The target is a phospholipid-binding protein from Lactobacillaceae.

Target sequence: MKIDIPVTNGYLPDKFGKHAADEFKRDGGPIRSFPITLTDVPAGTKTFAVTMIDHDAIPVGGFTWIHWVAANIDGSLTVIPENASLDPAIQMTYGKNSQGGHMVNNPDEALGTHYTGPMPPDKDHRYTTTVYALDDQLPLQDGFWLNELWDAMEGHVLAQATEVVLSRV

Starting minibinder sequence: SEQLEYLYRWERMRERMLRNAREDLAKSPPDSPAAHYYRDAIESLKRALKNIRELIREQKEKEAAQ

The predicted pose of the binder on its target:
Amino acid sequence: MKIDIPVTNGYLPDKFGKHAADEFKRDGGPIRSFPITLTDVPAGTKTFAVTMIDHDAIPVGGFTWIHWVAANIDGSLTVIPENASLDPAIQMTYGKNSQGGHMVNNPDEALGTHYTGPMPPDKDHRYTTTVYALDDQLPLQDGFWLNELWDAMEGHVLAQATEVVLSRV
Amino acid sequence: SEQLEYLYRWERMRERMLRNAREDLAKSPPDSPAAHYYRDAIESLKRALKNIRELIREQKEKEAAQ
Repeated sequence: MKIDIPVTNGYLPDKFGKHAADEFKRDGGPIRSFPITLTDVPAGTKTFAVTMIDHDAIPVGGFTWIHWVAANIDGSLTVIPENASLDPAIQMTYGKNSQGGHMVNNPDEALGTHYTGPMPPDKDHRYTTTVYALDDQLPLQDGFWLNELWDAMEGHVLAQATEVVLSRV
Repeated sequence: SEQLEYLYRWERMRERMLRNAREDLAKSPPDSPAAHYYRDAIESLKRALKNIRELIREQKEKEAAQ
């Protein structure tokens, strides 16, 4: 399986990060998820899961930052479309990102359970996106944790693919 | 500036996390695994705040020179 994320010279377009126009932001933060094109998807794939993580946040922010956790995405899709995280036409189970974690505890549930885009404060950061192709729907409910995703996926992963993209300071 | 606004957003987020980590430490049984975790988180957040505040200072100087 392969994934493709739209980039220019390895950089995520500004629409999906902190340099986005205000219409693509919520409470000053970027909320429009990028499209993901899927190729060579294994036969028997029933659902996808997506994670997006910034390890470059550790020196400046103190921790790895979880930007997106989603599961039970329709496995027949060849493209997870732009804005899939907020688009009600695209079925998924919404996982908690780092803003929805206990330490941040953002009262805006939408910001804690959907894609929140890159906002690197010090330098360009690398954002690691992984898509998992799964042989079943997972017994997860909205608000699930990343560790619960890992537990639920055990024995169900047919393939996975990872792409690293840059977002500019 | 927009960059300063994002740096201030990072600072406020870490200040919120620090307050919450201190509250969670106070609720944790003494010398428990949870207490050790929150002490380490507090030290990491203090270090992050120091770094973020330095970035804010540097950005203000950069903008004042332009």

All structures and outcomes here are computed predictions, and none has been tested by experiment.

## Design 1: E2K and M17R

What happens when E2K and M17R put two positive side chains on the binder's first helix?

The pair is expected to hurt, so the starting design remains the parent sequence, the best so far and the base for new mutations. There, binder E2 forms a salt bridge with target K25, and binder M17 nestles against target F63, W65, M103 and V104. The mutant cannot be placed reliably on the target. Charge repulsion and a charge in a hydrophobic patch are both plausible causes.

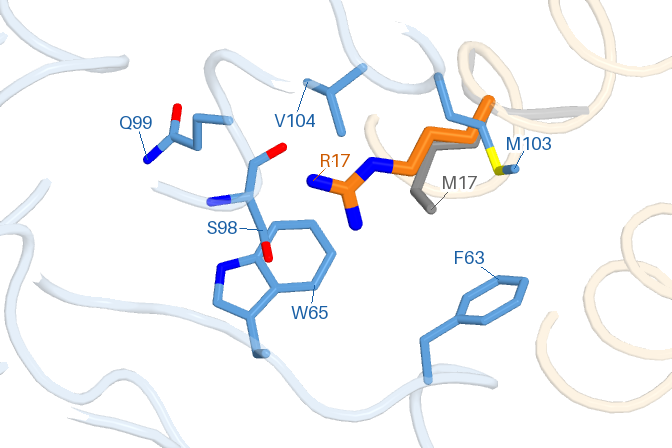
M17R laid onto the parent's pose, with the old side chain in gray, the new one in orange and target residues including F63, W65, M103 and V104 in blue. In every panel, a dashed line is a polar contact in that particular model; a bond that most other predictions lack is treated as absent in the text.

## Design 2: R14S and Y37F

How does the binder fare with R14S on its first helix and Y37F on its second?

This design is expected to hurt and is set aside. In the parent sequence, R14 lies against target G61 and hydrogen bonds to its backbone, while binder Y37 rests on target M103. Serine may be too short to reach, but with two mutations and no dependable pose, the cause stays open.

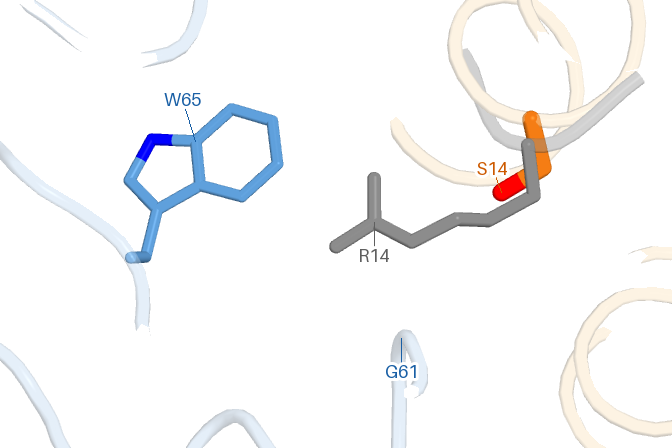
R14S, with target G61 and W65.

## Design 3: A48L and N51S

What do A48L and N51S do on the second helix?

They are expected to hurt, and neither is kept. Binder A48 sits against target G61, and binder N51 hydrogen bonds to the backbone of target P59. The mutant's position is uncertain, though leucine could crowd a close approach and serine could miss the hydrogen bond.

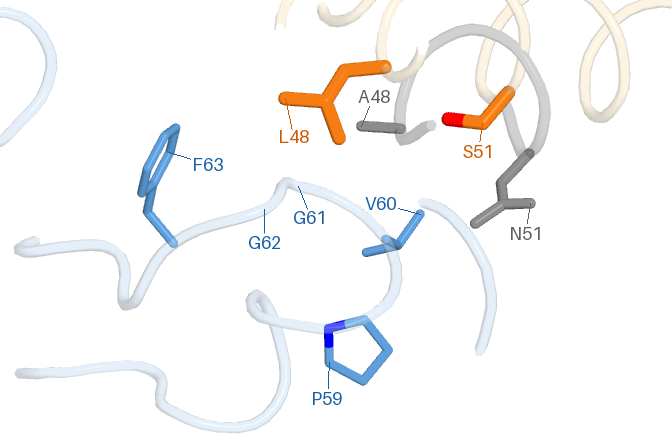
A48L and N51S, with the target stretch from P59 to F63.

## Design 4: M13I and E43A

Does pairing M13I on the first helix with E43A on the second make a difference?

Little difference is expected, and the parent sequence stands. Binder M13 touches target Q99 and V104, whereas isoleucine touches W65 and V104, which suggests that either hydrophobic side chain can serve. Binder position 43 makes no lasting contact before or after.

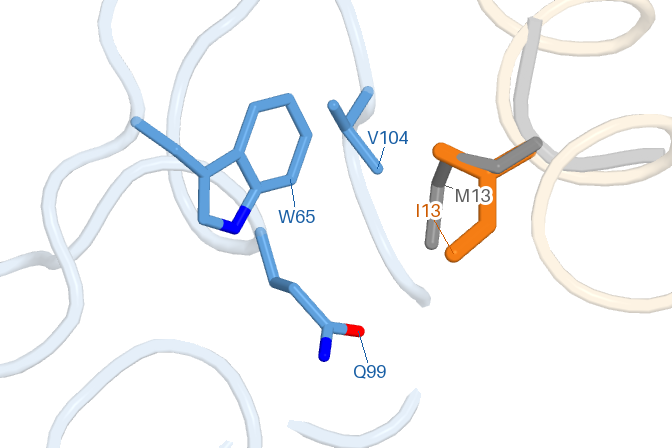
M13I, with target W65, Q99 and V104.

## Design 5: W10S and M17F

What follows from W10S and M17F on the first helix?

Together they are expected to hurt badly, and both are dropped. Binder W10 lies across target V60, G61, M119 and P121 and hydrogen bonds to the M119 backbone. Serine probably cannot cover that surface, and a rigid phenylalanine may fit poorly where binder M17 meets target F63 and W65. No reliable pose emerges to show either effect.

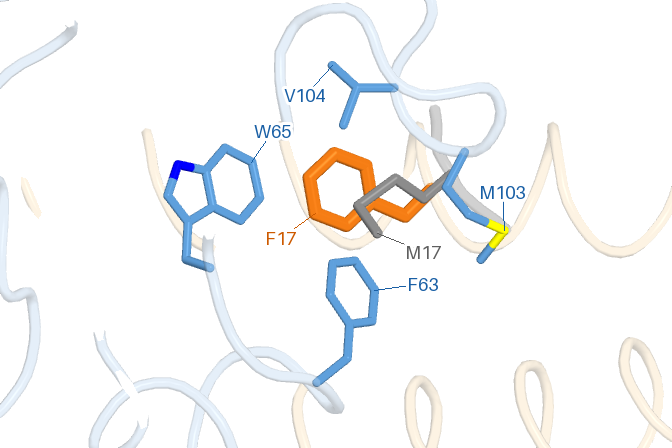
M17F, with target F63, W65, M103 and V104.

## Design 6: R16E and R47E

What if R16E and R47E reverse one charge on each helix?

These mutations are expected to help, and both enter the parent sequence. Binder R16 hydrogen bonds to the backbones of target V104 and N105, while E16 only grazes target M103 and V104. Binder R47 has no stable contact, and E47 just brushes target P59. Elsewhere, binder A48 and I52 gain contact with target V60. The second helix may settle differently, but the mutated residues' own contacts do not explain the gain.

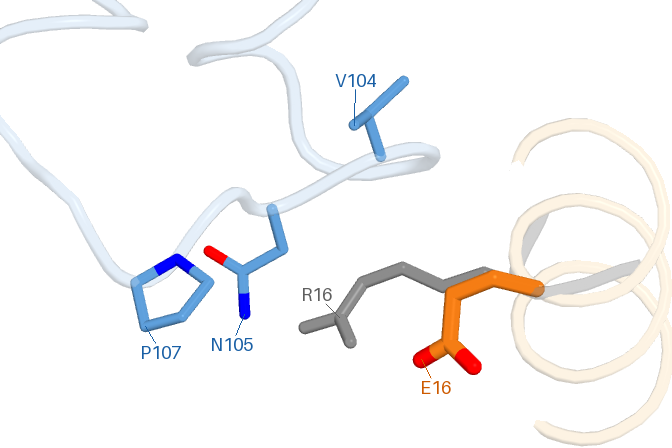
R16E, with target V104, N105 and P107.

## Design 7: Y6T

What is the effect of Y6T, early in the first helix?

Y6T is expected to help and is carried forward. The tyrosine leans on target K18 and M119 and hydrogen bonds to K25 and the K18 backbone; threonine simply rests against target K18 and P121. Binder E2 gains a hydrogen bond to target H19 and binder Y37 meets target M103, while the second helix loses contacts with target P59 and V60. A smaller side chain may let the binder seat itself better, outweighing the lost bonds.

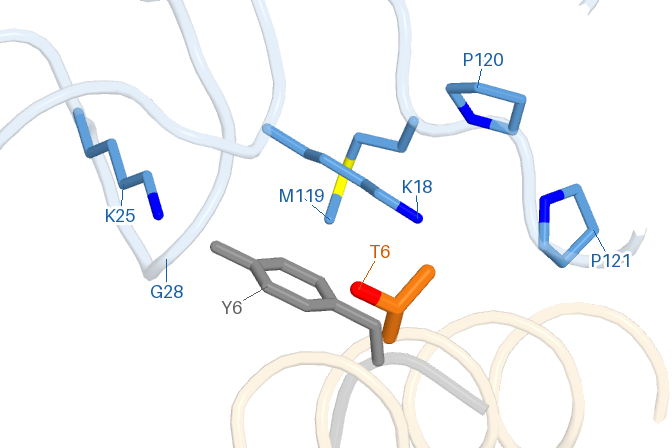
Y6T, with target K18, K25, M119 and P121.

## Design 8: R14Y

How does an aromatic ring, introduced by R14Y, suit the first helix?

It is expected to hurt, so R14 stays. Like arginine, tyrosine touches target G61 and hydrogen bonds to its backbone, so those contacts do not explain the result. The cost may lie in shifts elsewhere: despite some new contacts, binder W10 loses target G61, and binder T6 trades target P121 for M119.

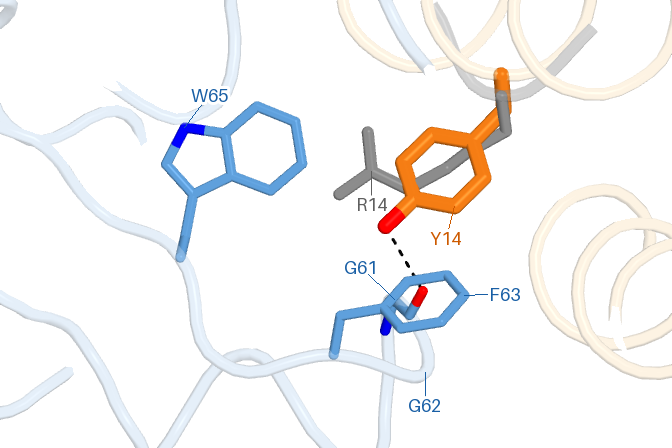
R14Y, with target G61, G62, F63 and W65.

## Design 9: R14T

What about R14T, a short side chain at the same position?

Threonine is expected to hurt a great deal and is not adopted. It has no steady hold on the target, so the contact with target G61 disappears, and binder S44 also loses its hydrogen bond to the backbone of target G62. Reach seems to matter: tyrosine still spans the gap and costs less, and the short serine was also part of a poorer design.

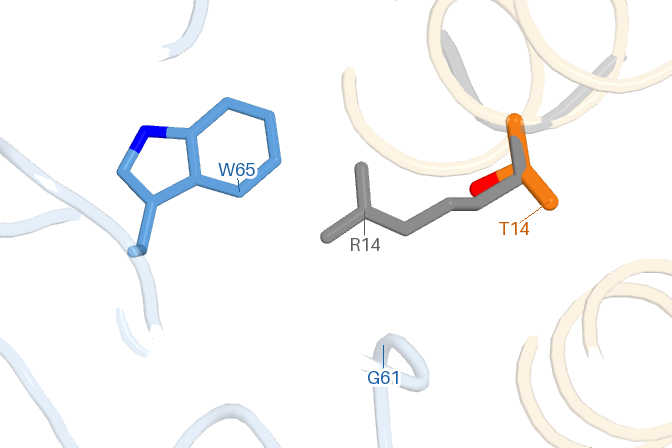
R14T, with target G61 and W65.

## Design 10: W10A

What does W10A do on its own?

This mutation is expected to hurt severely, and the parent sequence keeps W10. Tryptophan covers target V60, G61 and P121 and hydrogen bonds to the M119 backbone, whereas alanine scarcely reaches P121. Binder N51 regains its bond to target P59 without making up the loss. The large ring and its NH donor appear to anchor the first helix.

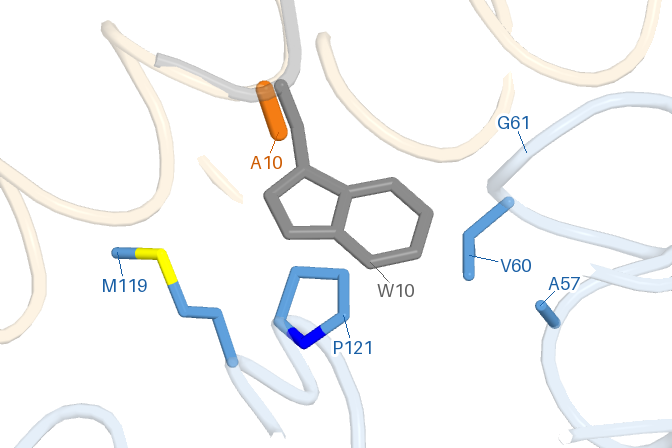
W10A, with target V60, G61, M119 and P121.

## Design 11: E2A and Y37F

Where does combining E2A, near the binder's N terminus, with Y37F lead?

The combination is expected to hurt considerably and is discarded. Binder E2 lies against target H19 and hydrogen bonds to it, while alanine hardly touches it. Binder Y37 contacts target M103, but phenylalanine finds no regular partner. Each mutation removes a polar group, and either could contribute.

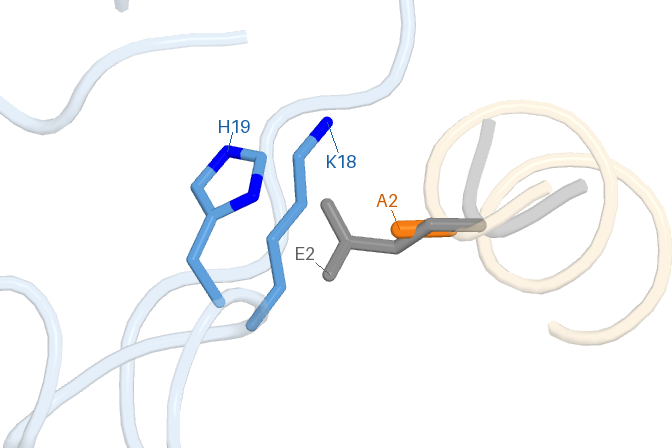
E2A, with target K18 and H19.

## Design 12: E2R and Y37F

And if Y37F comes with E2R?

This is expected to hurt, leaving the parent sequence unchanged. Binder F37 again lacks a steady contact. Binder R2 stays against target H19 and hydrogen bonds to its backbone, but brings a positive charge near target K25. The setback is smaller than with E2A and Y37F, which suggests that engaging H19 is worthwhile. Y37F is never tried alone, so its share is unknown.

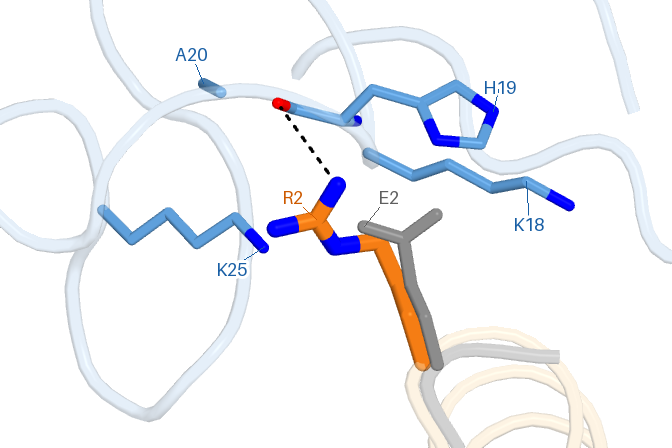
E2R, with target K18, H19 and K25.

## Design 13: D24Y

What comes of D24Y, toward the far end of the first helix?

Tyrosine is expected to help here, and it joins the parent sequence. Binder D24 by now only skims target H102, whereas Y24 lies against it and hydrogen bonds to its backbone. Binder Y38 also replaces Y37 on target M103. The longer, aromatic side chain probably bridges a gap to this target loop that aspartate leaves open.

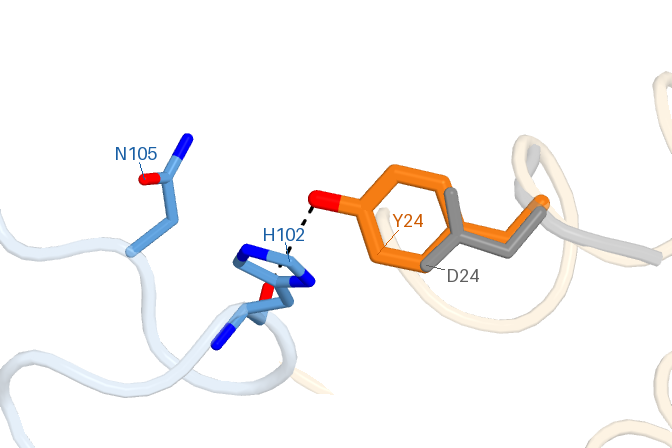
D24Y, with target H102 and N105.

## Design 14: E2N and E16I

How does the binder respond when E2N and E16I remove two negative charges from the first helix?

The pair is expected to help, giving a new parent sequence. Binder N2 keeps a hydrogen bond to target H19 and adds one to the K18 backbone, plausibly because an amide can both donate and accept. Binder I16 settles against hydrophobic target V104, which glutamate only grazed. Elsewhere, binder T6 gains target M119, while binder R14 and Y38 lose target W65 and M103, respectively. Neither mutation can be credited alone.

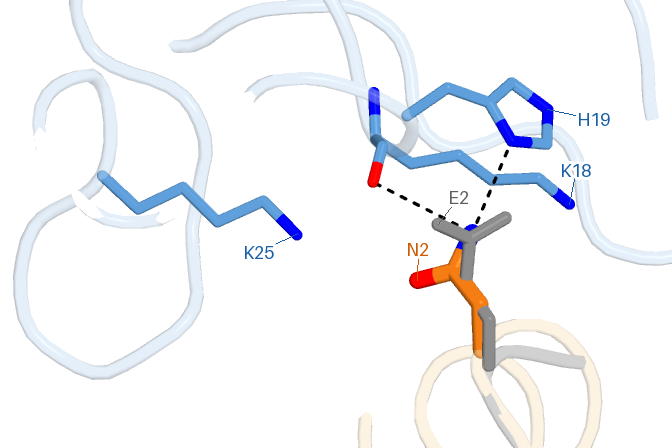
E2N, with target K18, H19 and K25.

## Design 15: L7Y and R9T

What results from L7Y and R9T on the first helix?

They are expected to hurt substantially, and both are left behind. Binder Y7 keeps leucine's contact with target P121 and adds a hydrogen bond to its backbone. Binder T9 still touches target M119 but lacks arginine's bond to the backbone of target D27. Binder N2, T6 and I16 also lose their newly gained contacts. The shorter threonine or the bulkier tyrosine may displace the helix.

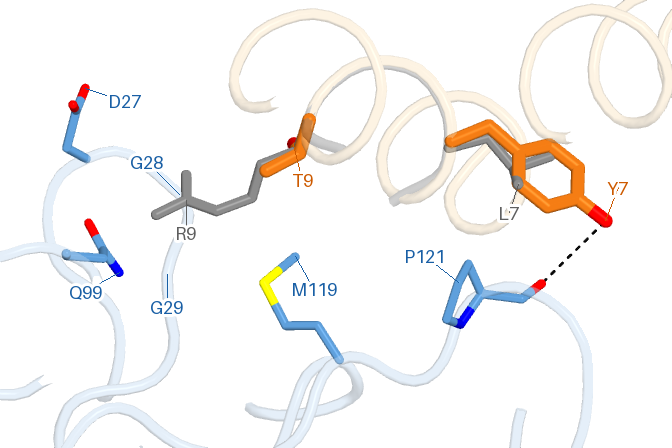
R9T and L7Y, with target D27, G28, M119 and P121.

## Design 16: S44A

What happens when S44A removes a hydroxyl from the second helix?

It is expected neither to help nor to hurt appreciably, so S44 stays. Serine hydrogen bonds to the backbone of target G62, while alanine only brushes target F63. That bond appears to contribute little.

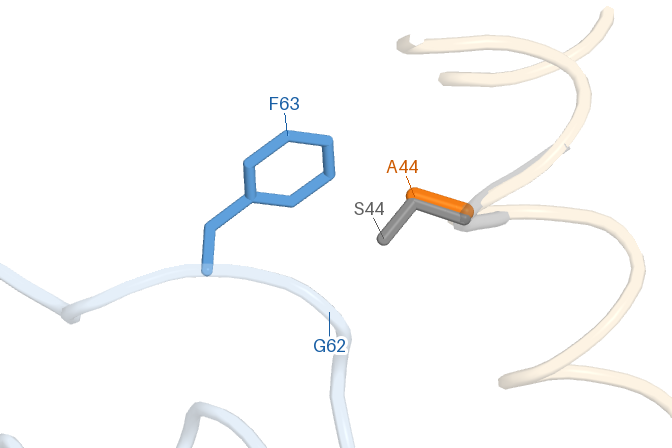
S44A, with target G62 and F63.

## The overall picture

Which design comes out best?

Design 14 does, and it is predicted to be far better than the start. Relative to the starting sequence, it carries E2N, Y6T, R16I, D24Y and R47E.

Final sequence: SNQLETLYRWERMREIMLRNAREYLAKSPPDSPAAHYYRDAIESLKEALKNIRELIREQKEKEAAQ

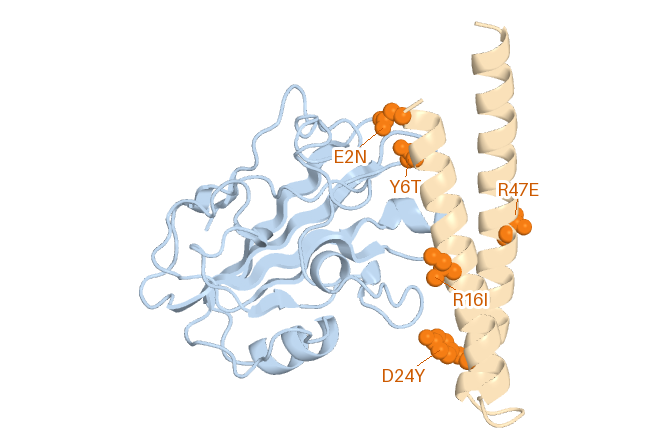
The final complex, with the target in pale blue, the binder in pale orange and the side chains that differ from the start as orange spheres.

What does this target want from a binder?

The predictions favor a first helix that covers hydrophobic patches and hydrogen bonds to exposed target backbone. Single mutations give the clearest support to binder W10, a large ring over target V60, G61 and P121, and binder R14, a long donor reaching target G61. They also favor a small threonine at binder position 6 and a tyrosine at 24, beside target H102.

Paired mutations point less firmly to a neutral hydrogen-bonding residue at binder position 2, leucine at 7, arginine at 9, and hydrophobic side chains at 13, 16 and 17 around target V104, with methionine at 17. On the second helix, the favored design keeps a small A48 against target G61, while the hydroxyl of binder S44 seems dispensable.

The predictions argue most clearly against shrinking binder W10 or R14, or replacing R14 with tyrosine. More tentatively, they discourage positive charge at binder position 2 or 17, bulk at 48, and loss of the Y37 hydroxyl.